The target was a CoA-binding protein from Balneolaceae.

Target sequence: MSELKKAALAFLSNQNIAVVGVSSKGDTAANFIYKKLRTSGYRVFPVNPNADIVEGDKCYKSLTSLSGIIDGVVIGTHPDVTPQIIRECAEINVGQVWIHRSIGQGSYHPAAIELAKELNISLIPGGCPLMFNEPVDFGHKCLRWFLMRSKKEKTPIGFHLK

Starting minibinder sequence: MTAREDRRRYRALARSIAYSARYLAVQRREILEWSIPPDDSIEALEAAEVFLRASVRALRELRRRMRRNGVRPR

Modelled complex:
């Protein structure tokens, strides 16, 4: 079992997950992640400072509103925002973060690795929760196959895996 | 193999195809808007499209078999 898969399963063992970047205006990767985790039975919290309701649910303006409530964060925003979100995770003591990156750049920012290390955050810097949350559709299986063969940053940091 | 089983398989495959197609469209938009795509990003999209087309062929074959057996998809 790959290091990425082990970290993914560890992250997905959390019940309370925030998804940042869920849009009220159209489908984004964050919207797909939010909806799939919701139907899978997770307690999920959509975060977008510019929306009150997304996917039919209350949307939170920031992660600070969720202090003490959530166990992990999925980042699905534009990559330029990713470092700020990681700092917010540290501020509210959330120790597990997944940066969405199926193909292309996704939400990945080059500063994320060193920042997560500095802030003692367990980080999955690539991939998508939907590549590992069963049942996995064939599209995500295909993208997972290409991700695992790519040189894109996906090596987990700070997960204690055996 | 029953008509009910065939209808379930058909609907499940159709839903999976539709879901994956929408997700691939999102990924294409993100690559075009957020990053300079490397060659492997385009190759991954093209490969996923090949798998999508193969899935559509499987859906058509299931539909043809159901038609031969007098089964409607719904």
């Amino acid at each position: 079992m790959s290091e990425l898969k082990k970290a993914a399963l560890a992250f997905l063992s959390n019940q309370n997950i925030a998804v940042v970047g869920v849009s009220s205006k159209g489908d984004t990767a964050a919207n797909f992640i939010y909806k799939k985790l919701r139907t899978s039975g997770y307690r999920v919290f959509p975060v977008n400072p510019n929306a009150d309701i997304v996917e039919g649910d209350k949307c939170y303006k920031s992660l600070t509103s969720l202090s003490g409530i959530i166990d992990g964060v999925v980042i699905g925003t534009h990559p330029d925002v990713t470092p700020q979100i990681i700092r917010e995770c540290a501020e509210i003591n959330v120790g597990q973060v997944w940066i969405h990156r199926s193909i292309g750049q996704g939400s990945y920012h080059p500063a994320a690795i060193e920042l997560a290390k500095e802030l003692n955050i367990s980080l999955i810097p690539g991939g998508c929760p939907l590549m590992f949350n069963e049942p996995v559709d064939f599209g995500h299986k295909c993208l997972r196959w290409f991700l695992m063969r790519s040189k894109k940053e996906k090596t987990p940091i700070g997960f204690h895996l055996k | 193999m029953t008509a009910r089983e065939d209808r379930r398989r058909y609907r499940a495959l159709a839903r999976s195809i539709a879901y994956s197609a929408r997700y691939l469209a999102v990924q294409r938009r993100e690559i075009l808007e957020w990053s300079i795509p490397p060659d492997d990003s385009i190759e991954a999209l093209e490969a996923a499209e090949v798998f999508l087309r193969a899935s559509v062929r499987a859906l058509r074959e299931l539909r043809r078999r159901m038609r031969r057996n007098g089964v409607r998809p719904r």

All structures and binding outcomes described here were computed, not measured.

The first design changed Q to E at binder position 27, I to D at 36 and S to E at 55. Q27, in helix 1, had rested against target I103, and S55, in helix 2, against F138; loop residue I36 had no lasting contact. Computed binding went up, making this the current lead. E27 kept I103 and added a hydrogen bond to target S102, which may have helped, although binder Y23 lost its bonds to H100 and S102. E55 stayed on F138, and D36 remained free.

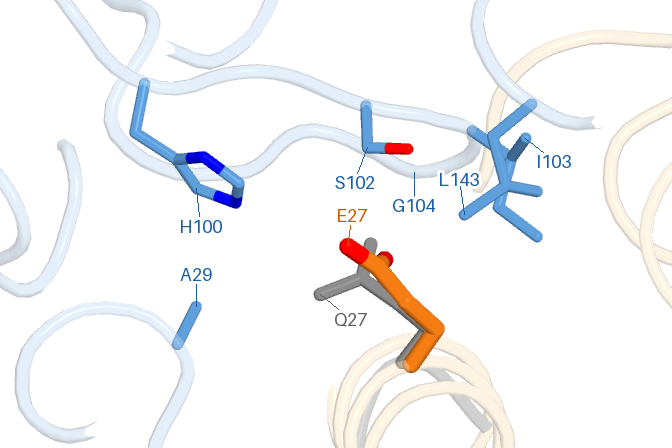
Q to E at position 27 near target S102 and I103, with the old side chain gray, the new one orange and target residues blue. The close-ups each come from a single predicted structure, whose polar contacts are dashed; the text goes by what most predictions agree on, which may be fewer bonds.

The next design changed E to D at position 27, R to Q at 29, E to A at 30 and E to D at 55. E27 had engaged target S102 and I103, R29 the backbone of D27, and E55 F138, while E30 had no regular partner. It scored far below the current lead. No reliable binding pose emerged; the shorter side chains may have fallen short of their partners.

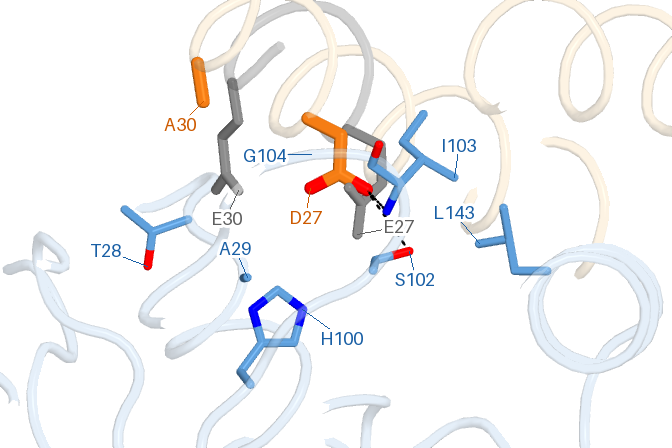
E to D at position 27 and E to A at 30, near target A29, S102 and I103.

R to Y at position 22 was paired with A to G at 44. R22 had formed a salt bridge with target D27 and lain against F32, close to the like-charged K35; A44 had touched I103 and F146. The pair was predicted to weaken binding greatly. Y22 still contacted D27 and F32, but G44 only grazed its partners. Glycine probably cost both packing and helix stability.

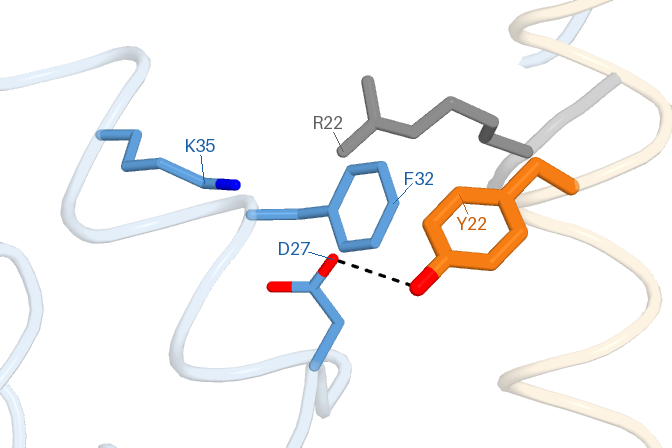
R to Y at position 22, near target D27, F32 and K35.

Another design changed V to R at position 26, D to E at 36 and L to R at 45. V26 had contacted target T28 and F32, L45 had contacted I103, and D36 had been free. Computed binding fell sharply. The complex could not be modelled with confidence, perhaps because long, charged arginines suited these largely nonpolar contacts poorly.

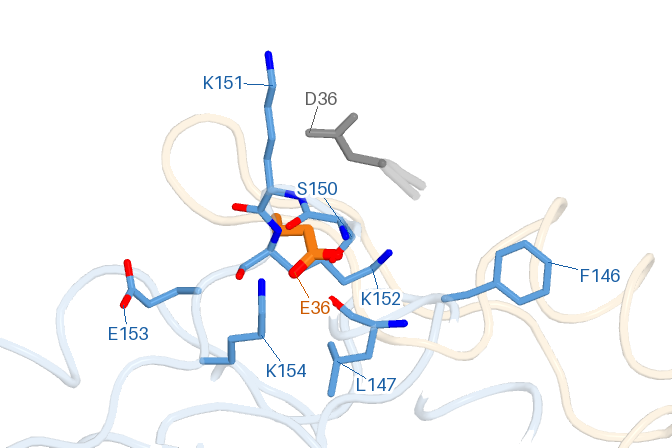
D to E at position 36, overlaid on the earlier design's pose near target K151, K152 and K154.

Y to L at position 23 came with F to G at 51. Y23 had nestled among target A29, F32, H140 and L143, and F51 had covered F138 and C142. This design came out behind in the prediction. L23 kept most of those neighbors, but G51 scarcely reached F138, and binder S20 lost its hydrogen bonds to D137 and G139. Removing both rings likely left the hydrophobic surface underfilled.

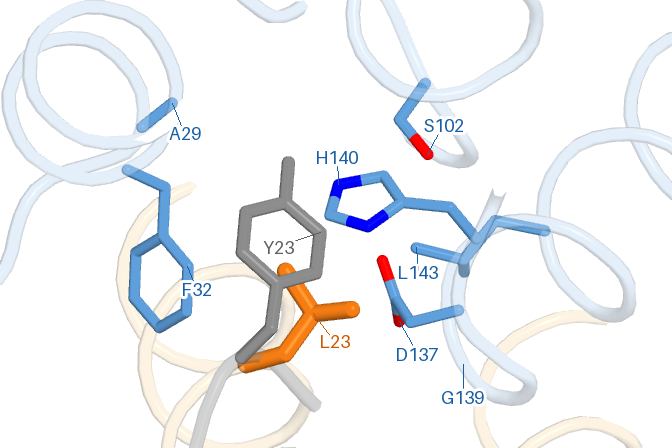
Y to L at position 23, near target A29, F32, H140 and L143.

The following design changed S to V at position 16, R to E at 22 and E to L at 55. S16 had brushed target F138, R22 had engaged D27 and F32, and E55 had rested on F138. These changes were expected to reduce affinity substantially. The pose was uncertain, though repulsion between E22 and target D27 was one plausible cause.

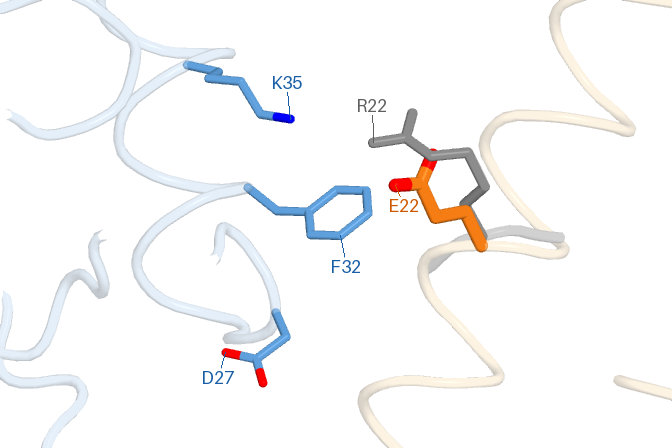
R to E at position 22, near target D27, F32 and K35.

S to T at position 20, E to Y at 30, L to R at 45 and E to L at 55 were tested together. S20 had hydrogen-bonded to target D137 and the G139 backbone, L45 had touched I103 and E55 F138, and E30 had no stable contact. The design scored far below the current lead. With no dependable pose, the cause stayed unclear, although R45 and L55 had each appeared in an earlier large decline.

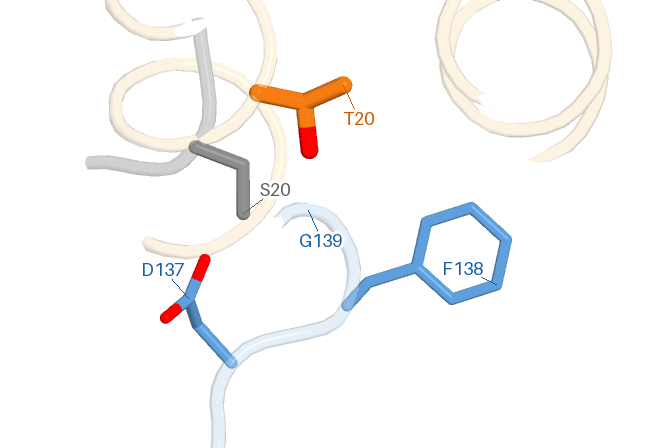
S to T at position 20, overlaid on the earlier design's pose near target D137, F138 and G139.

The next changes were R to W at position 29, E to W at 30, P to D at 38 and A to P at 44. R29 had bonded to the backbone of target D27, and A44 had touched I103 and F146; E30 and P38 had no lasting partners. Computed binding went down. W29 and D38 made no steady contact, W30 only skimmed H78 and G106, and P44 retained just F146. The tryptophans apparently added little packing, and proline may have distorted helix 2.

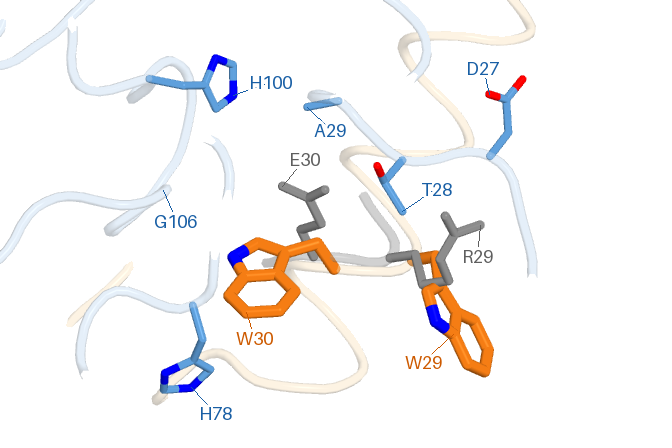
R to W at position 29 and E to W at 30, near target D27, H78 and G106.

Y to F at position 19 was combined with A to V at 48. Y19 had lain against target F32 and D137, while A48 had hardly reached C142 and L143. The combination was predicted to strengthen binding and became the current lead. F19 extended its contacts to K36 and L130, and V48 settled against C142 and F146. Better nonpolar packing was the likely reason, evidently outweighing the loss of binder R22's salt bridge and E27's bond to S102.

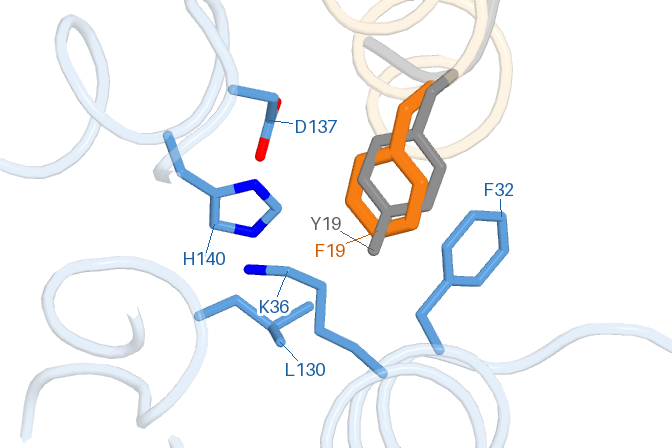
Y to F at position 19, near target F32, K36, L130 and D137.

A further design changed E to Q at position 27, E to S at 55 and E to A at 61. E27 had touched target I103 and E55 F138, whereas E61 had no regular contact. It came out behind the current lead. Q27 and S55 kept the same partners, so those contacts did not explain the decline. Binder S41 lost its bond to the I103 backbone, and the removal of negative charge may also have mattered.

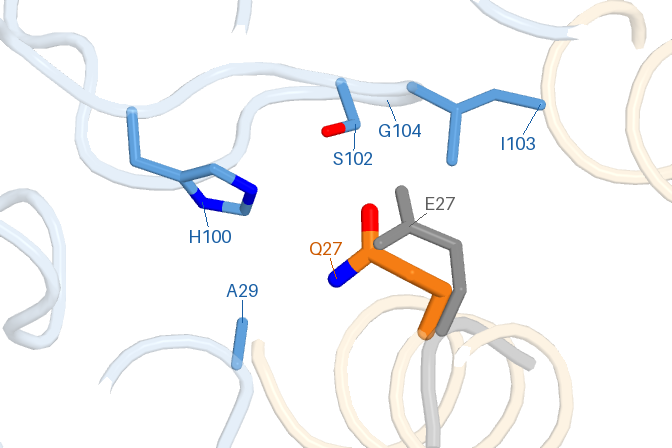
E to Q at position 27, near target H100, S102 and I103.

V to A at position 26, V to S at 48 and E to S at 55 came next. V26 had contacted target D27, T28 and F32, V48 had contacted C142 and F146, and E55 had rested on F138. Computed binding dropped steeply. A26 and S55 made only glancing contacts, and S48 lost F146. The smaller side chains probably loosened the packing of both helices.

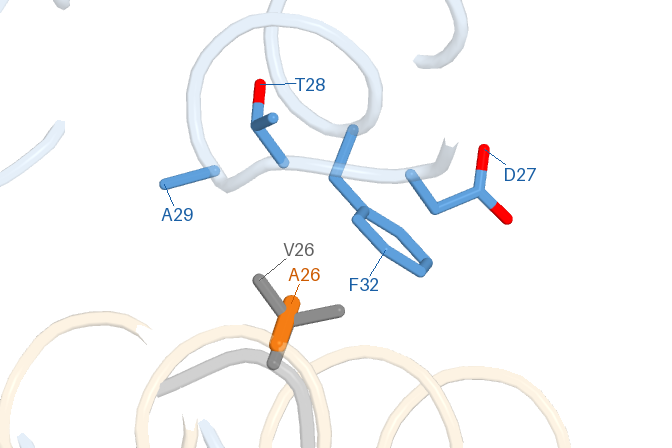
V to A at position 26, near target D27, T28 and F32.

Another design changed R to A at position 22, W to R at 34, S to D at 35 and F to M at 51. R22 had touched target F32; W34 had lain across T77, H78, P79 and G106; loop residue S35 had grazed Q105; and F51 had covered F138, C142 and F146. The set was expected to enhance affinity and became the current lead. R34 hydrogen-bonded to the backbones of T77 and G106, and D35 to that of Q105. A22 kept F32, while M51 kept F138 and C142. Polar groups likely suited the exposed backbone of these target loops, though no change was tested alone.

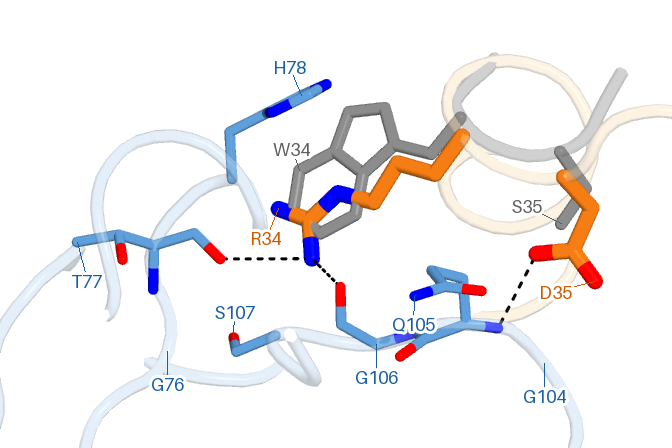
W to R at position 34 and S to D at 35, near target T77, H78, Q105 and G106.

I to F at position 31 was joined by S to M at 41 and E to L at 55. I31 had rested on target I103, S41 had bonded to its backbone, and E55 had touched F138. The design scored below the current lead. F31 reached G104 as well as I103, but M41 and L55 made no lasting contact. The added ring apparently did not offset the lost interactions.

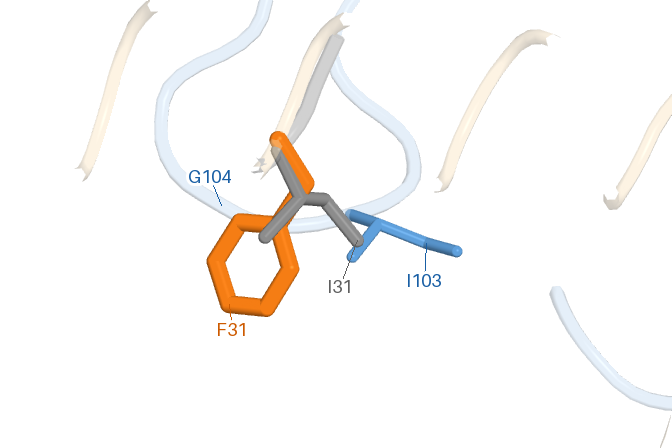
I to F at position 31, near target I103 and G104.

The subsequent design changed Y to Q at position 23, E to T at 27, A to L at 47 and E to V at 55. Y23 had contacted target A29, F32, H140 and L143 and bonded to H100. E27 had packed against I103 and bonded to its backbone, A47 had touched F146, and E55 F138. It came out far behind in the prediction. L47 gained I103 and V55 kept F138, but Q23 retained only F32 and H140, and T27 barely reached I103. The center of helix 1 had probably lost much of its grip.

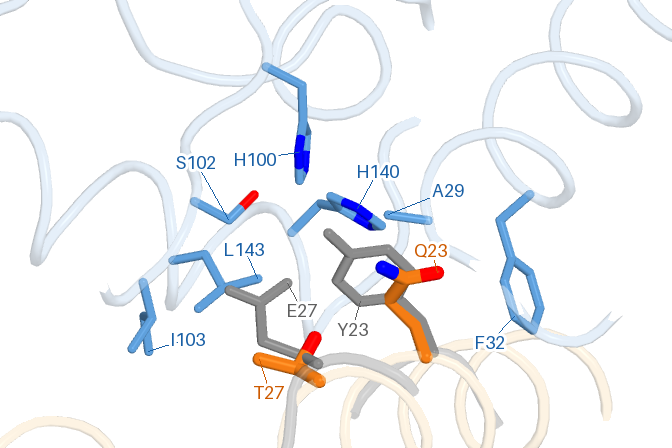
Y to Q at position 23 and E to T at 27, near target F32, H100, I103 and H140.

A to V at position 47, V to A at 56 and E to R at 61 were made together. Of the old residues, only A47 had a steady target contact, with F146. Computed binding was essentially unchanged, and the current lead was retained. V47 also touched F146, and the other positions stayed free. The lapse of binder F19's contact with K36 and S41's bond to I103 suggested that neither was essential.

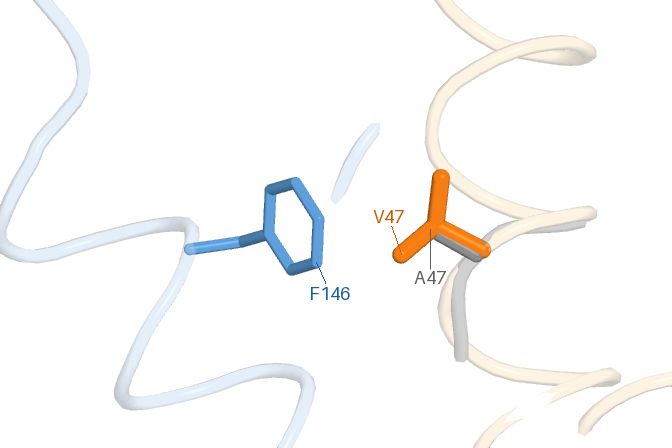
A to V at position 47, near target F146.

S to D at position 16 accompanied F to Y at 19 and E to A at 55. S16 had touched target D137 and bonded to the F138 backbone, F19 had contacted F32, K36, L130 and D137, and E55 had rested on F138. The changes were predicted to weaken binding. D16 kept its bond but sat beside the like-charged D137, Y19 lost K36 and L130, and A55 stayed on F138. Repulsion and poorer packing may both have contributed.

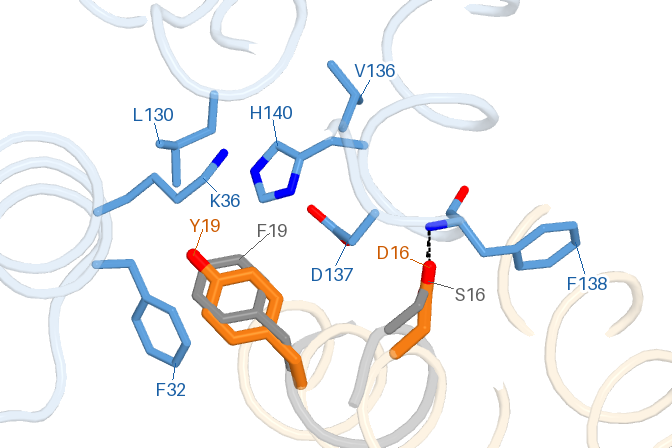
F to Y at position 19 and S to D at 16, near target K36, L130, D137 and F138.

R to A at position 53 was tested with A to G at 54 and V to I at 71. None of the old residues had steadily touched the target. The design scored about level with the current lead, which was kept. The new residues also lacked contacts, which likely explained the tolerance.

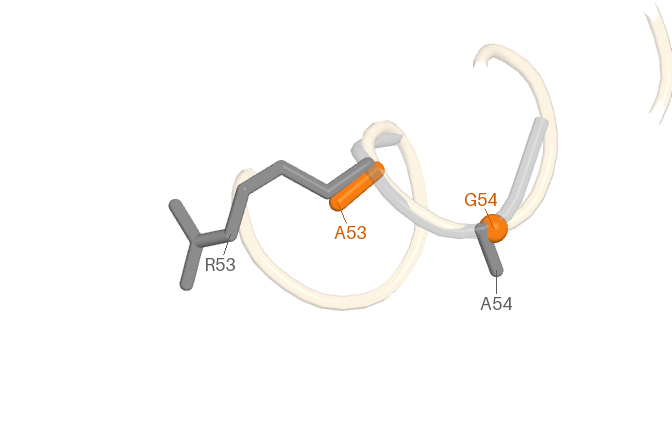
R to A at position 53 and A to G at 54, with no target residue close enough to be drawn.

The best design overall carried F19, A22, E27, R34, D35, D36, V48, M51 and E55 in place of the starting residues. It scored far above the starting design, and its interface was predicted with confidence.

Final minibinder sequence: MTAREDRRRYRALARSIAFSAAYLAVERREILERDDPPDDSIEALEAVEVMLRAEVRALRELRRRMRRNGVRPR

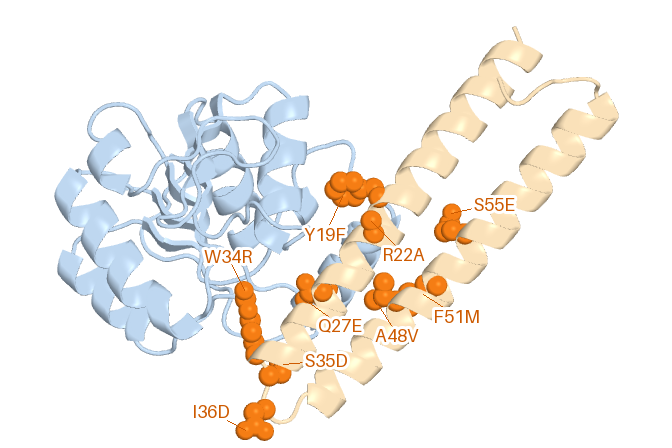
The final complex, with the target pale blue, the binder pale orange and side chains that differ from the start as orange spheres.

Taken together, the predictions favored a hydrophobic center bordered by hydrogen bonds, although changes always came in groups and single-position preferences remained inferences. In helix 1, they favored phenylalanine at 19 against target F32 and L130, tyrosine at 23 among F32, H100, H140 and L143, and valine at 26 against T28 and F32. In helix 2, they favored alanine at 44, valine at 48 and a sizable nonpolar residue such as methionine at 51, covering target I103, F138, C142 and F146.

Around this center, the predictions favored small polar serines at binder positions 16 and 20 beside target D137 to G139, glutamate at 27 beside I103, and arginine at 34 with aspartate at 35 to bond to the target's loop backbones. Glutamate at 55 appeared in every improved design, for reasons its contacts did not reveal. Changes at 53, 54, 56, 61 and 71 were tolerated, as was valine at 47. The predictions disfavored designs with acidic residues facing target D27 or D137, arginine at 26 or 45, glycine or proline at helical contact positions, or shorter side chains at 23, 26, 27 and 48.